# Side-chain changes in a minibinder against a cysteine-rich VLP domain-containing protein

Target sequence: MNVCKRCLLSRMSAEAFQNIKENIELIPDEKKADEALYKKRLEICTECDCLINGMCSKCGCFVEMRAAFAVSRCPHENKLW

Starting binder sequence: QSVLEVARMALRFLESTPSSEGPRRMADRLGRIRDFHARFVHTFIEGLAGNYDDVVELLREMIREAEAQ

Here is the predicted structure of the unmutated complex.
């Protein structure tokens, strides 16, 4: 099996993948995590064993979208972010 | 089903029975569904911490953008 975390998003239709990017842009700036926080959250999720097919197994959320919301907190019981 | 169809269903549910608990109830339902499109809408609700006004506003914007295409 050719496993690539970024390639997992490519299994989505082009329309669905574009929707992730466009939907992050719909988040009001005051509700959006700043760039440093977003990058830190994604680095943590990339190394997390709970990451499956672009989604966290704890809540079933797309991590690229959930991490973009400033008020969001990691669903892991250890609160990794 | 599509992300837009799921978003419309969620918005109809939230508006038909306005309640601060509505987003949590919708997120619980969507969280049980393995469908890829339900995952998007579930992520929005969880990302906004289940805030009713924020969820409704974002769903309306998402639908507005999709209908403009």
């Amino acid at each position: 099996m050719n496993v690539c975390k970024r390639c997992l998003l490519s299994r989505m239709s082009a329309e669905a993948f574009q929707n992730i990017k466009e939907n992050i842009e719909l988040i009001p700036d005051e509700k959006k995590a700043d760039e440093a926080l977003y990058k830190k959250r994604l680095e943590i999720c990339t190394e997390c064993d709970c990451l499956i097919n672009g989604m966290c197994s704890k809540c079933g959320c797309f991590v690229e979208m959930r991490a973009a919301f400033a008020v969001s907190r990691c669903p892991h019981e250890n609160k990794l972010w | 089903q599509s992300v837009l169809e799921v978003a419309r269903m969620a918005l109809r549910f939230l508006e038909s029975t306005p309640s601060s608990e509505g987003p949590r109830r919708m997120a619980d339902r969507l969280g049980r569904i393995r469908d890829f499109h339900a995952r998007f809408v579930h992520t929005f609700i969880e990302g906004l911490a289940g805030n009713y006004d924020d969820v409704v506003e974002l769903l309306r914007e998402m639908i507005r953008e999709a209908e403009a295409q």

The target is a cysteine-rich VLP domain-containing protein from Eubacteriales, possibly a single domain of it. The site combines helical target residues, including A16, I20, L26, K31 and M65, with loop residues such as C59 through F62 and F69. The 69-residue binder meets it with its third and fourth helices.

All structures and outcomes here come from a structure prediction model, and real binding may differ. Each trial alters the working design, meaning the best so far, and is compared with it.

## Trial 1: H42N/E61L

Binder H42, in helix 3, hydrogen-bonds to the backbone of target C59, while E61, in helix 4, grazes target L26. The pair of changes is computed to be unfavorable. The model cannot place the variant reliably, so its contacts are unknown. The shorter asparagine may miss the backbone, but either change could be responsible.

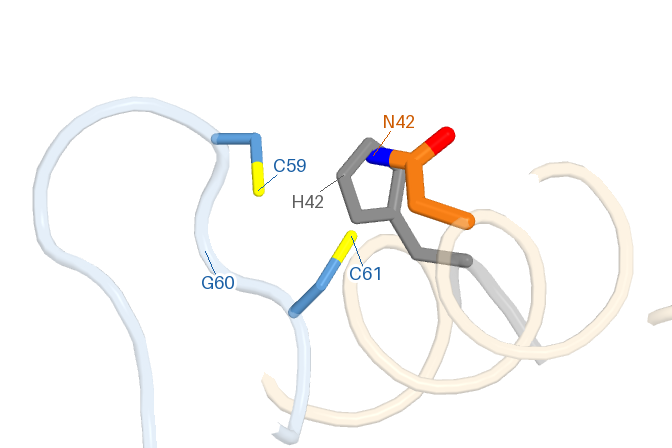
H42N overlaid on the earlier pose near target C59, G60 and C61, with the old side chain gray, the new one orange and target residues blue. Here and below, any dashes link polar atoms that lie close in one sampled model; the discussion ignores those that don't recur across predictions.

## Trial 2: E46F/L48R

In binder helix 3, E46 rests against target C61 and L48 against target F69. This variant is predicted to bind far worse, and its position is uncertain. Removing an acid at one position and putting a charge beside an aromatic ring at the other could both be costly.

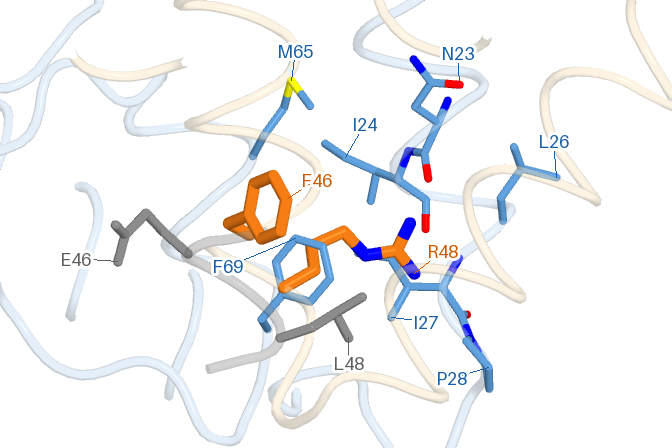
E46F/L48R overlaid on the earlier pose, with target residues including L26, M65 and F69.

## Trial 3: G47N

Binder G47, in helix 3, makes only glancing contact with target F69, V71 and S72. Asparagine is predicted to impair binding severely. No dependable complex emerges, plausibly because the helix passes too close to the target loop to fit a side chain.

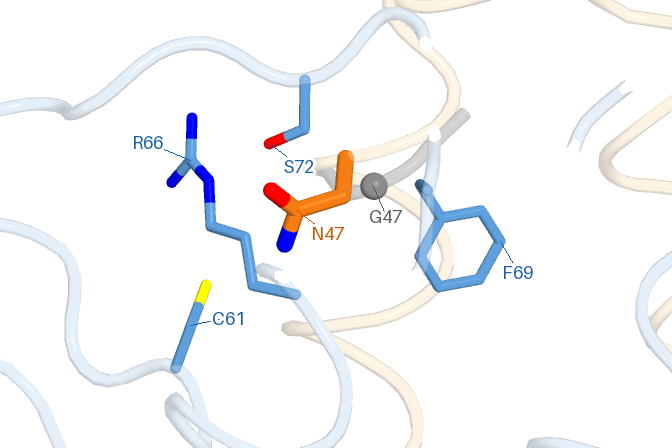
G47N overlaid on the earlier pose, with target C61, R66, F69 and S72.

## Trial 4: R39L/F40D

In binder helix 3, R39 lies against target M55 and F62 and hydrogen-bonds to the backbone of G60. Its neighbor F40 sits among target I20, F62 and M65. The variant is predicted to bind worse and has no clear placement. Leucine cannot make arginine's hydrogen bond, and aspartate brings charge to a nonpolar patch, so both may contribute.

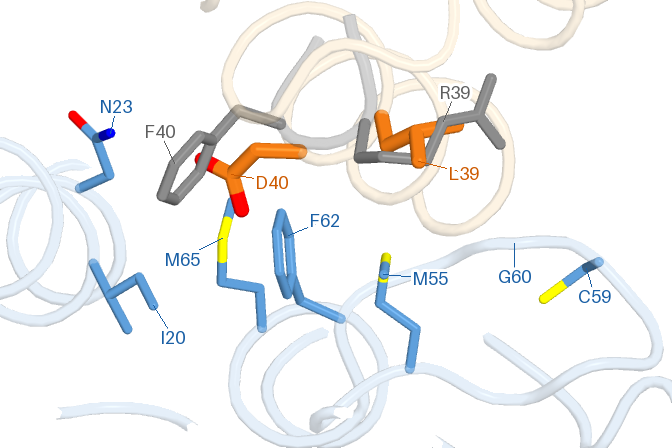
R39L/F40D overlaid on the earlier pose, with target I20, M55, G60, F62 and M65.

## Trial 5: R39S

Binder R39, which spans target M55, G60 and F62, now changes alone. Serine is computed to be highly unfavorable, leaving the interface unresolved. It is probably too short either to cover the nonpolar side chains or to reach the loop backbone.

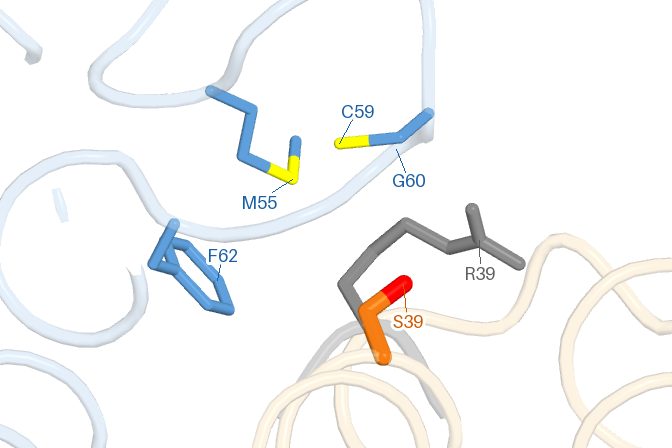
R39S with target M55, C59, G60 and F62.

## Trial 6: F40D

This trial isolates the change at binder F40, whose ring contacts target I20, F62 and M65. Predicted binding is much worse, with no trustworthy geometry. Burying a carboxylate among hydrophobic residues is a likely cause. The contacts do not explain why the loss is milder when R39L accompanies it.

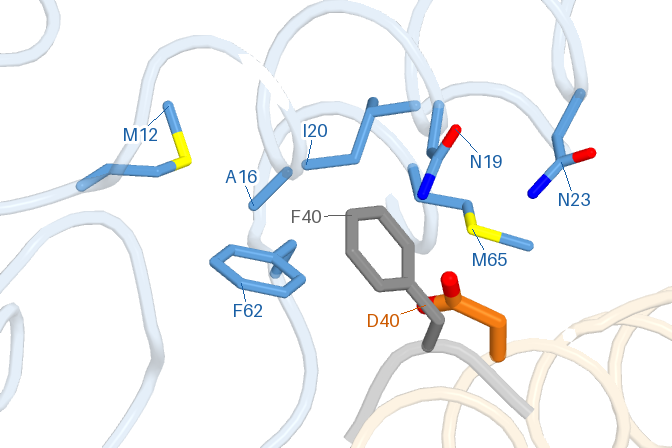
F40D with target residues including I20, F62 and M65.

## Trial 7: G47Y

Tyrosine replaces binder G47, close to target F69, V71 and S72. The change is computed to be strongly unfavorable, and the binder cannot be positioned with confidence. An amide and an aromatic ring fare alike here, which suggests a lack of room.

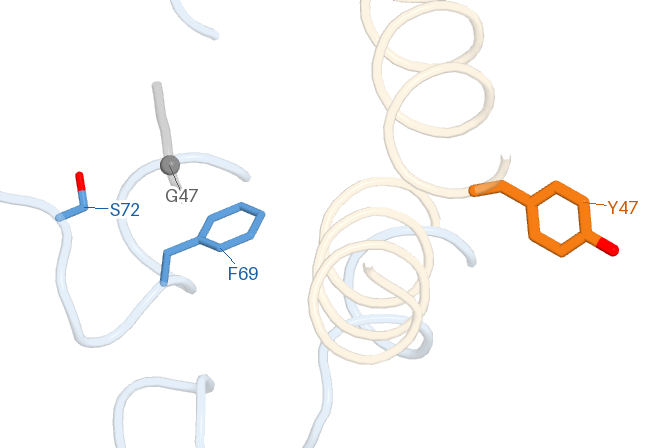
G47Y overlaid on the earlier pose, with target F69 and S72.

## Trial 8: F40M

Methionine takes the place of binder F40 against target I20, F62 and M65. It is predicted to impair binding greatly, and no reliable contacts can be read. Hydrophobic character alone seems insufficient, perhaps because a flexible, unbranched chain fits this patch poorly.

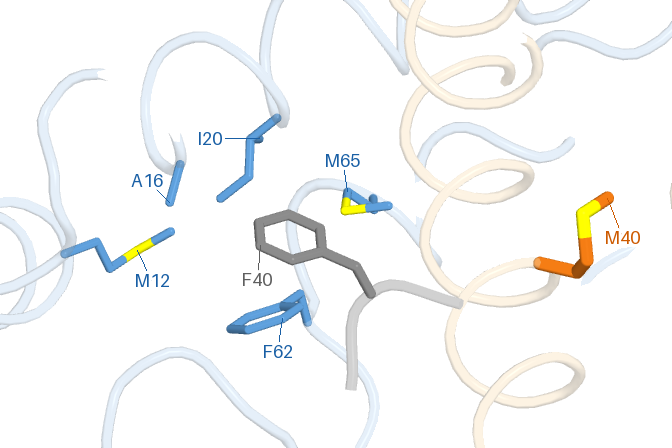
F40M overlaid on the earlier pose, with target M12, A16, I20, F62 and M65.

## Trial 9: E46L

Binder E46, in contact with target C61, becomes leucine. The variant is predicted to bind far worse, without a settled arrangement. Target R66 is nearby, so the acid may supply a charge match that neither leucine nor the earlier phenylalanine offers.

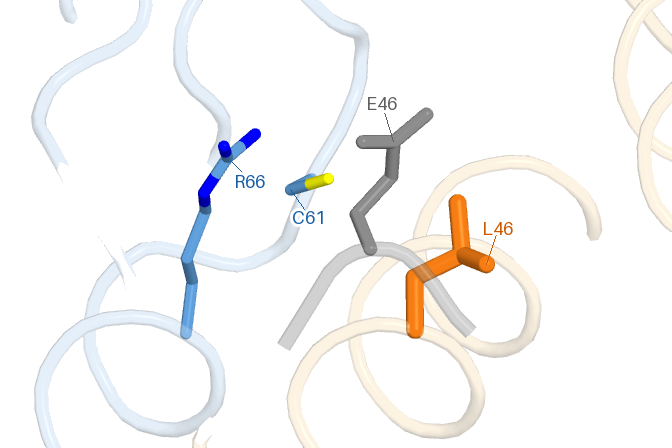
E46L overlaid on the earlier pose, with target C61 and R66.

## Trial 10: L48E

Glutamate replaces binder L48, which leans on target F69. This is computed to be very unfavorable, and the complex is poorly defined. The target ring probably needs a nonpolar partner, a reading consistent with the variant containing L48R. The starting sequence remains the working design.

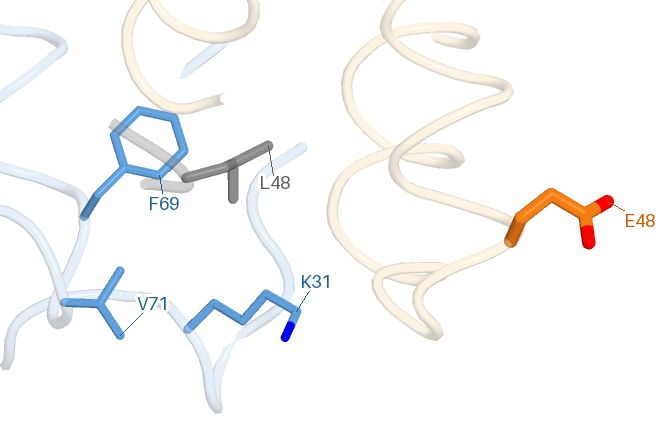
L48E overlaid on the earlier pose, with target K31, F69 and V71.

## Trial 11: F40L/E65R

Binder F40 contacts target I20, F62 and M65, while binder E65, in helix 4, lies against target L26. Together the changes are predicted to improve binding, and both enter the working design.

L40 keeps contact with target F62 and M65, and binder F36 picks up target I20. Binder R65 still meets target L26 and adds a hydrogen bond to the backbone of E22. Branched leucine may fit where methionine and aspartate do not, or the arginine may outweigh a cost at position 40. Neither change is tested alone.

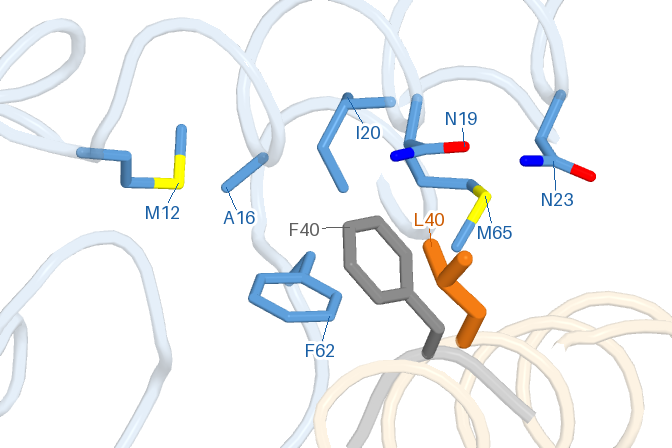
F40L with target residues including I20, F62 and M65.

## Trial 12: R39W/G47P

Binder R39 engages target M55, F62 and the G60 backbone, and binder G47 skims the loop around target F69. The combination is predicted to impair binding sharply and yields no credible placement. Tryptophan may not reproduce arginine's hydrogen bond, while proline could distort the helix or crowd the target. Their effects cannot be separated.

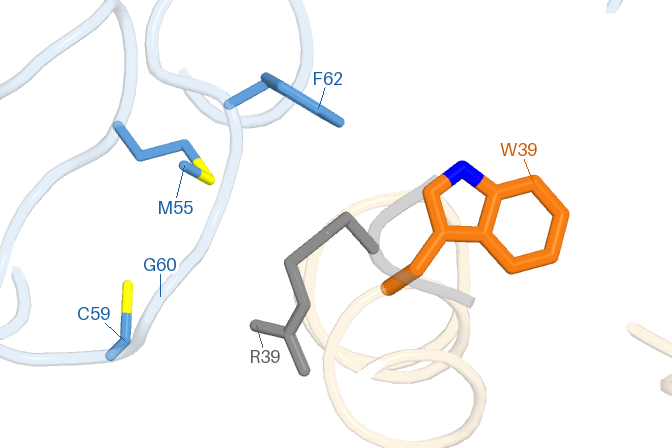
R39W overlaid on the earlier pose, with target M55, C59, G60 and F62.

## Trial 13: T43K

Binder T43, in helix 3, nestles among target C61, M65 and R66 and hydrogen-bonds to the backbone of F62. Lysine is computed to be highly unfavorable, with its contacts undetermined. A long cation probably overfills this space, loses the hydroxyl's bond and is repelled by target R66.

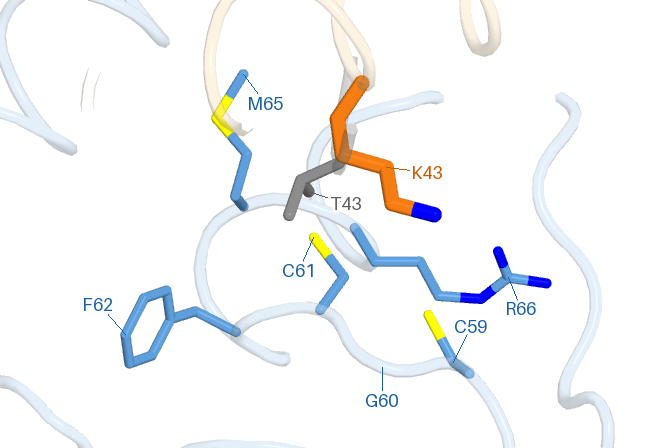
T43K with target residues including C61, F62, M65 and R66.

## Trial 14: E61R

Binder E61, in helix 4, only brushes target L26. With arginine there, the design is predicted to bind far better, and the change is carried forward.

R61 hydrogen-bonds to the backbone of target L26 and lies along L26 and P28. Arginine's reach and its hydrogen-bond donors, which glutamate's side chain lacks, likely turn a marginal position into an anchor. As the only change, it can take the credit.

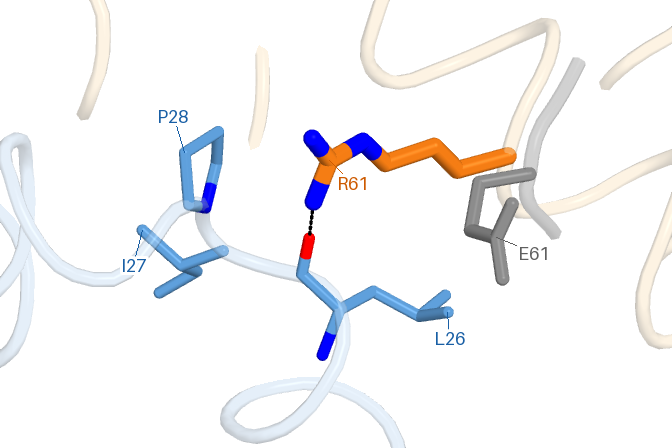
E61R with target L26, I27 and P28.

## Trial 15: F36Y/F44V

In helix 3 of the working design, F36 contacts target A16, N19 and F62, and F44 contacts target N23, M65 and F69. The pair is computed to be favorable and joins the working design.

Y36 retains the ring's contacts and adds hydrogen bonds to target N19 and the backbone of A16, whereas V44 scarcely reaches target M65 and F69. Elsewhere, binder L58 gains contact with target I27, and binder R65 forms a salt bridge with target E22. The hydroxyl may supply the gain, or the smaller valine may let the helices settle differently, but no variant distinguishes the two.

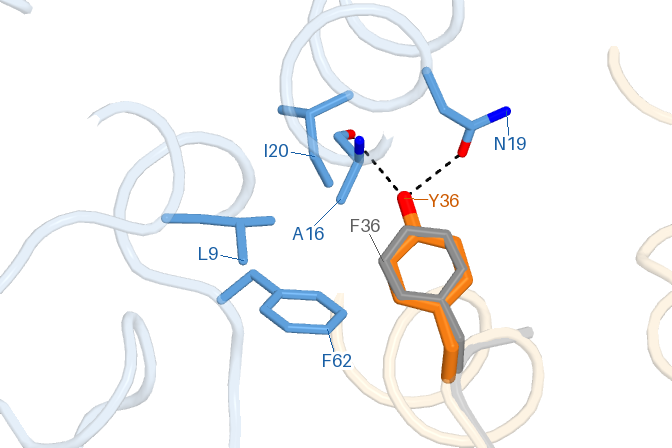
F36Y with target L9, A16, N19, I20 and F62.

## Trial 16: Y36D/R61K

Binder Y36 hydrogen-bonds to target A16 and N19 and touches F62, while binder R61 bonds to the backbone of target L26 and touches P28. The variant is predicted to bind worse, so the working design stands.

D36 hydrogen-bonds to target S13 and still touches A16 and F62, but loses tyrosine's hydrogen bonds. K61 retains contact with target L26, without the backbone bond or P28. Binder L40 and V44 gain some packing, while binder R65 loses its salt bridge to target E22. The lost interactions probably outweigh the new ones, though each change's share is unknown.

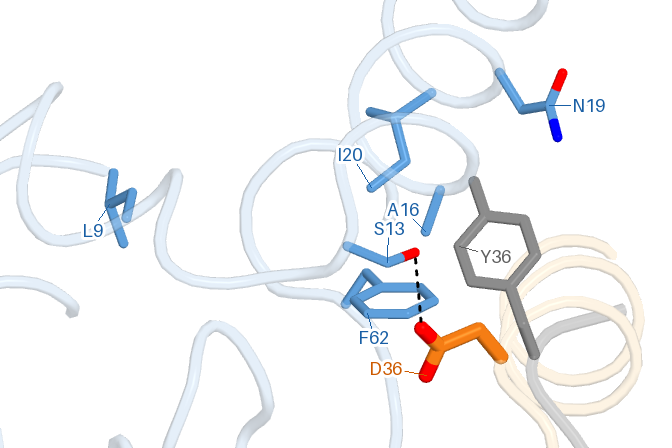
Y36D with target L9, S13, A16, N19, I20 and F62.

## The final design: F36Y/F40L/F44V/E61R/E65R

The best design overall comes from trial 15 and is predicted to bind far better than the start, with a confidently modeled interface.

Final sequence: QSVLEVARMALRFLESTPSSEGPRRMADRLGRIRDYHARLVHTVIEGLAGNYDDVVELLRRMIRRAEAQ

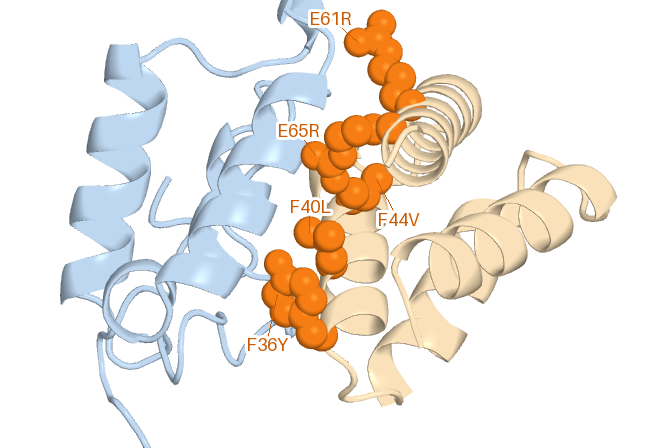
The whole final complex, with the target pale blue, the binder pale orange and side chains that differ from the start as orange spheres.

## What this target wants from a binder

On binder helix 3, the predictions favor side chains that combine close packing with hydrogen bonds to the target backbone: tyrosine at 36 for target A16, arginine at 39 for target G60 and threonine at 43 for target F62. They also favor leucine or phenylalanine at 40 against target M65, glycine at 47 and leucine at 48 against target F69. Binder E46 ends up in a salt bridge with target R66. Position 44 can be as small as valine, at least alongside Y36.

On helix 4, the predictions favor arginine at 61, the best-supported single gain, and at 65, tested only together with F40L. These reach the backbone of target L26 and E22, respectively. Binder L58 and M62 cover target L26, and binder D54 pairs with target K31, though no trial varies them.

The predictions argue against serine at binder position 39, aspartate or methionine at 40, lysine at 43, a hydrophobic residue at 46, added bulk at 47 and charge at 48. Keeping the same chemical class is no safeguard: in the models, methionine does not stand in for phenylalanine at 40, and lysine does not reproduce arginine's contacts at 61.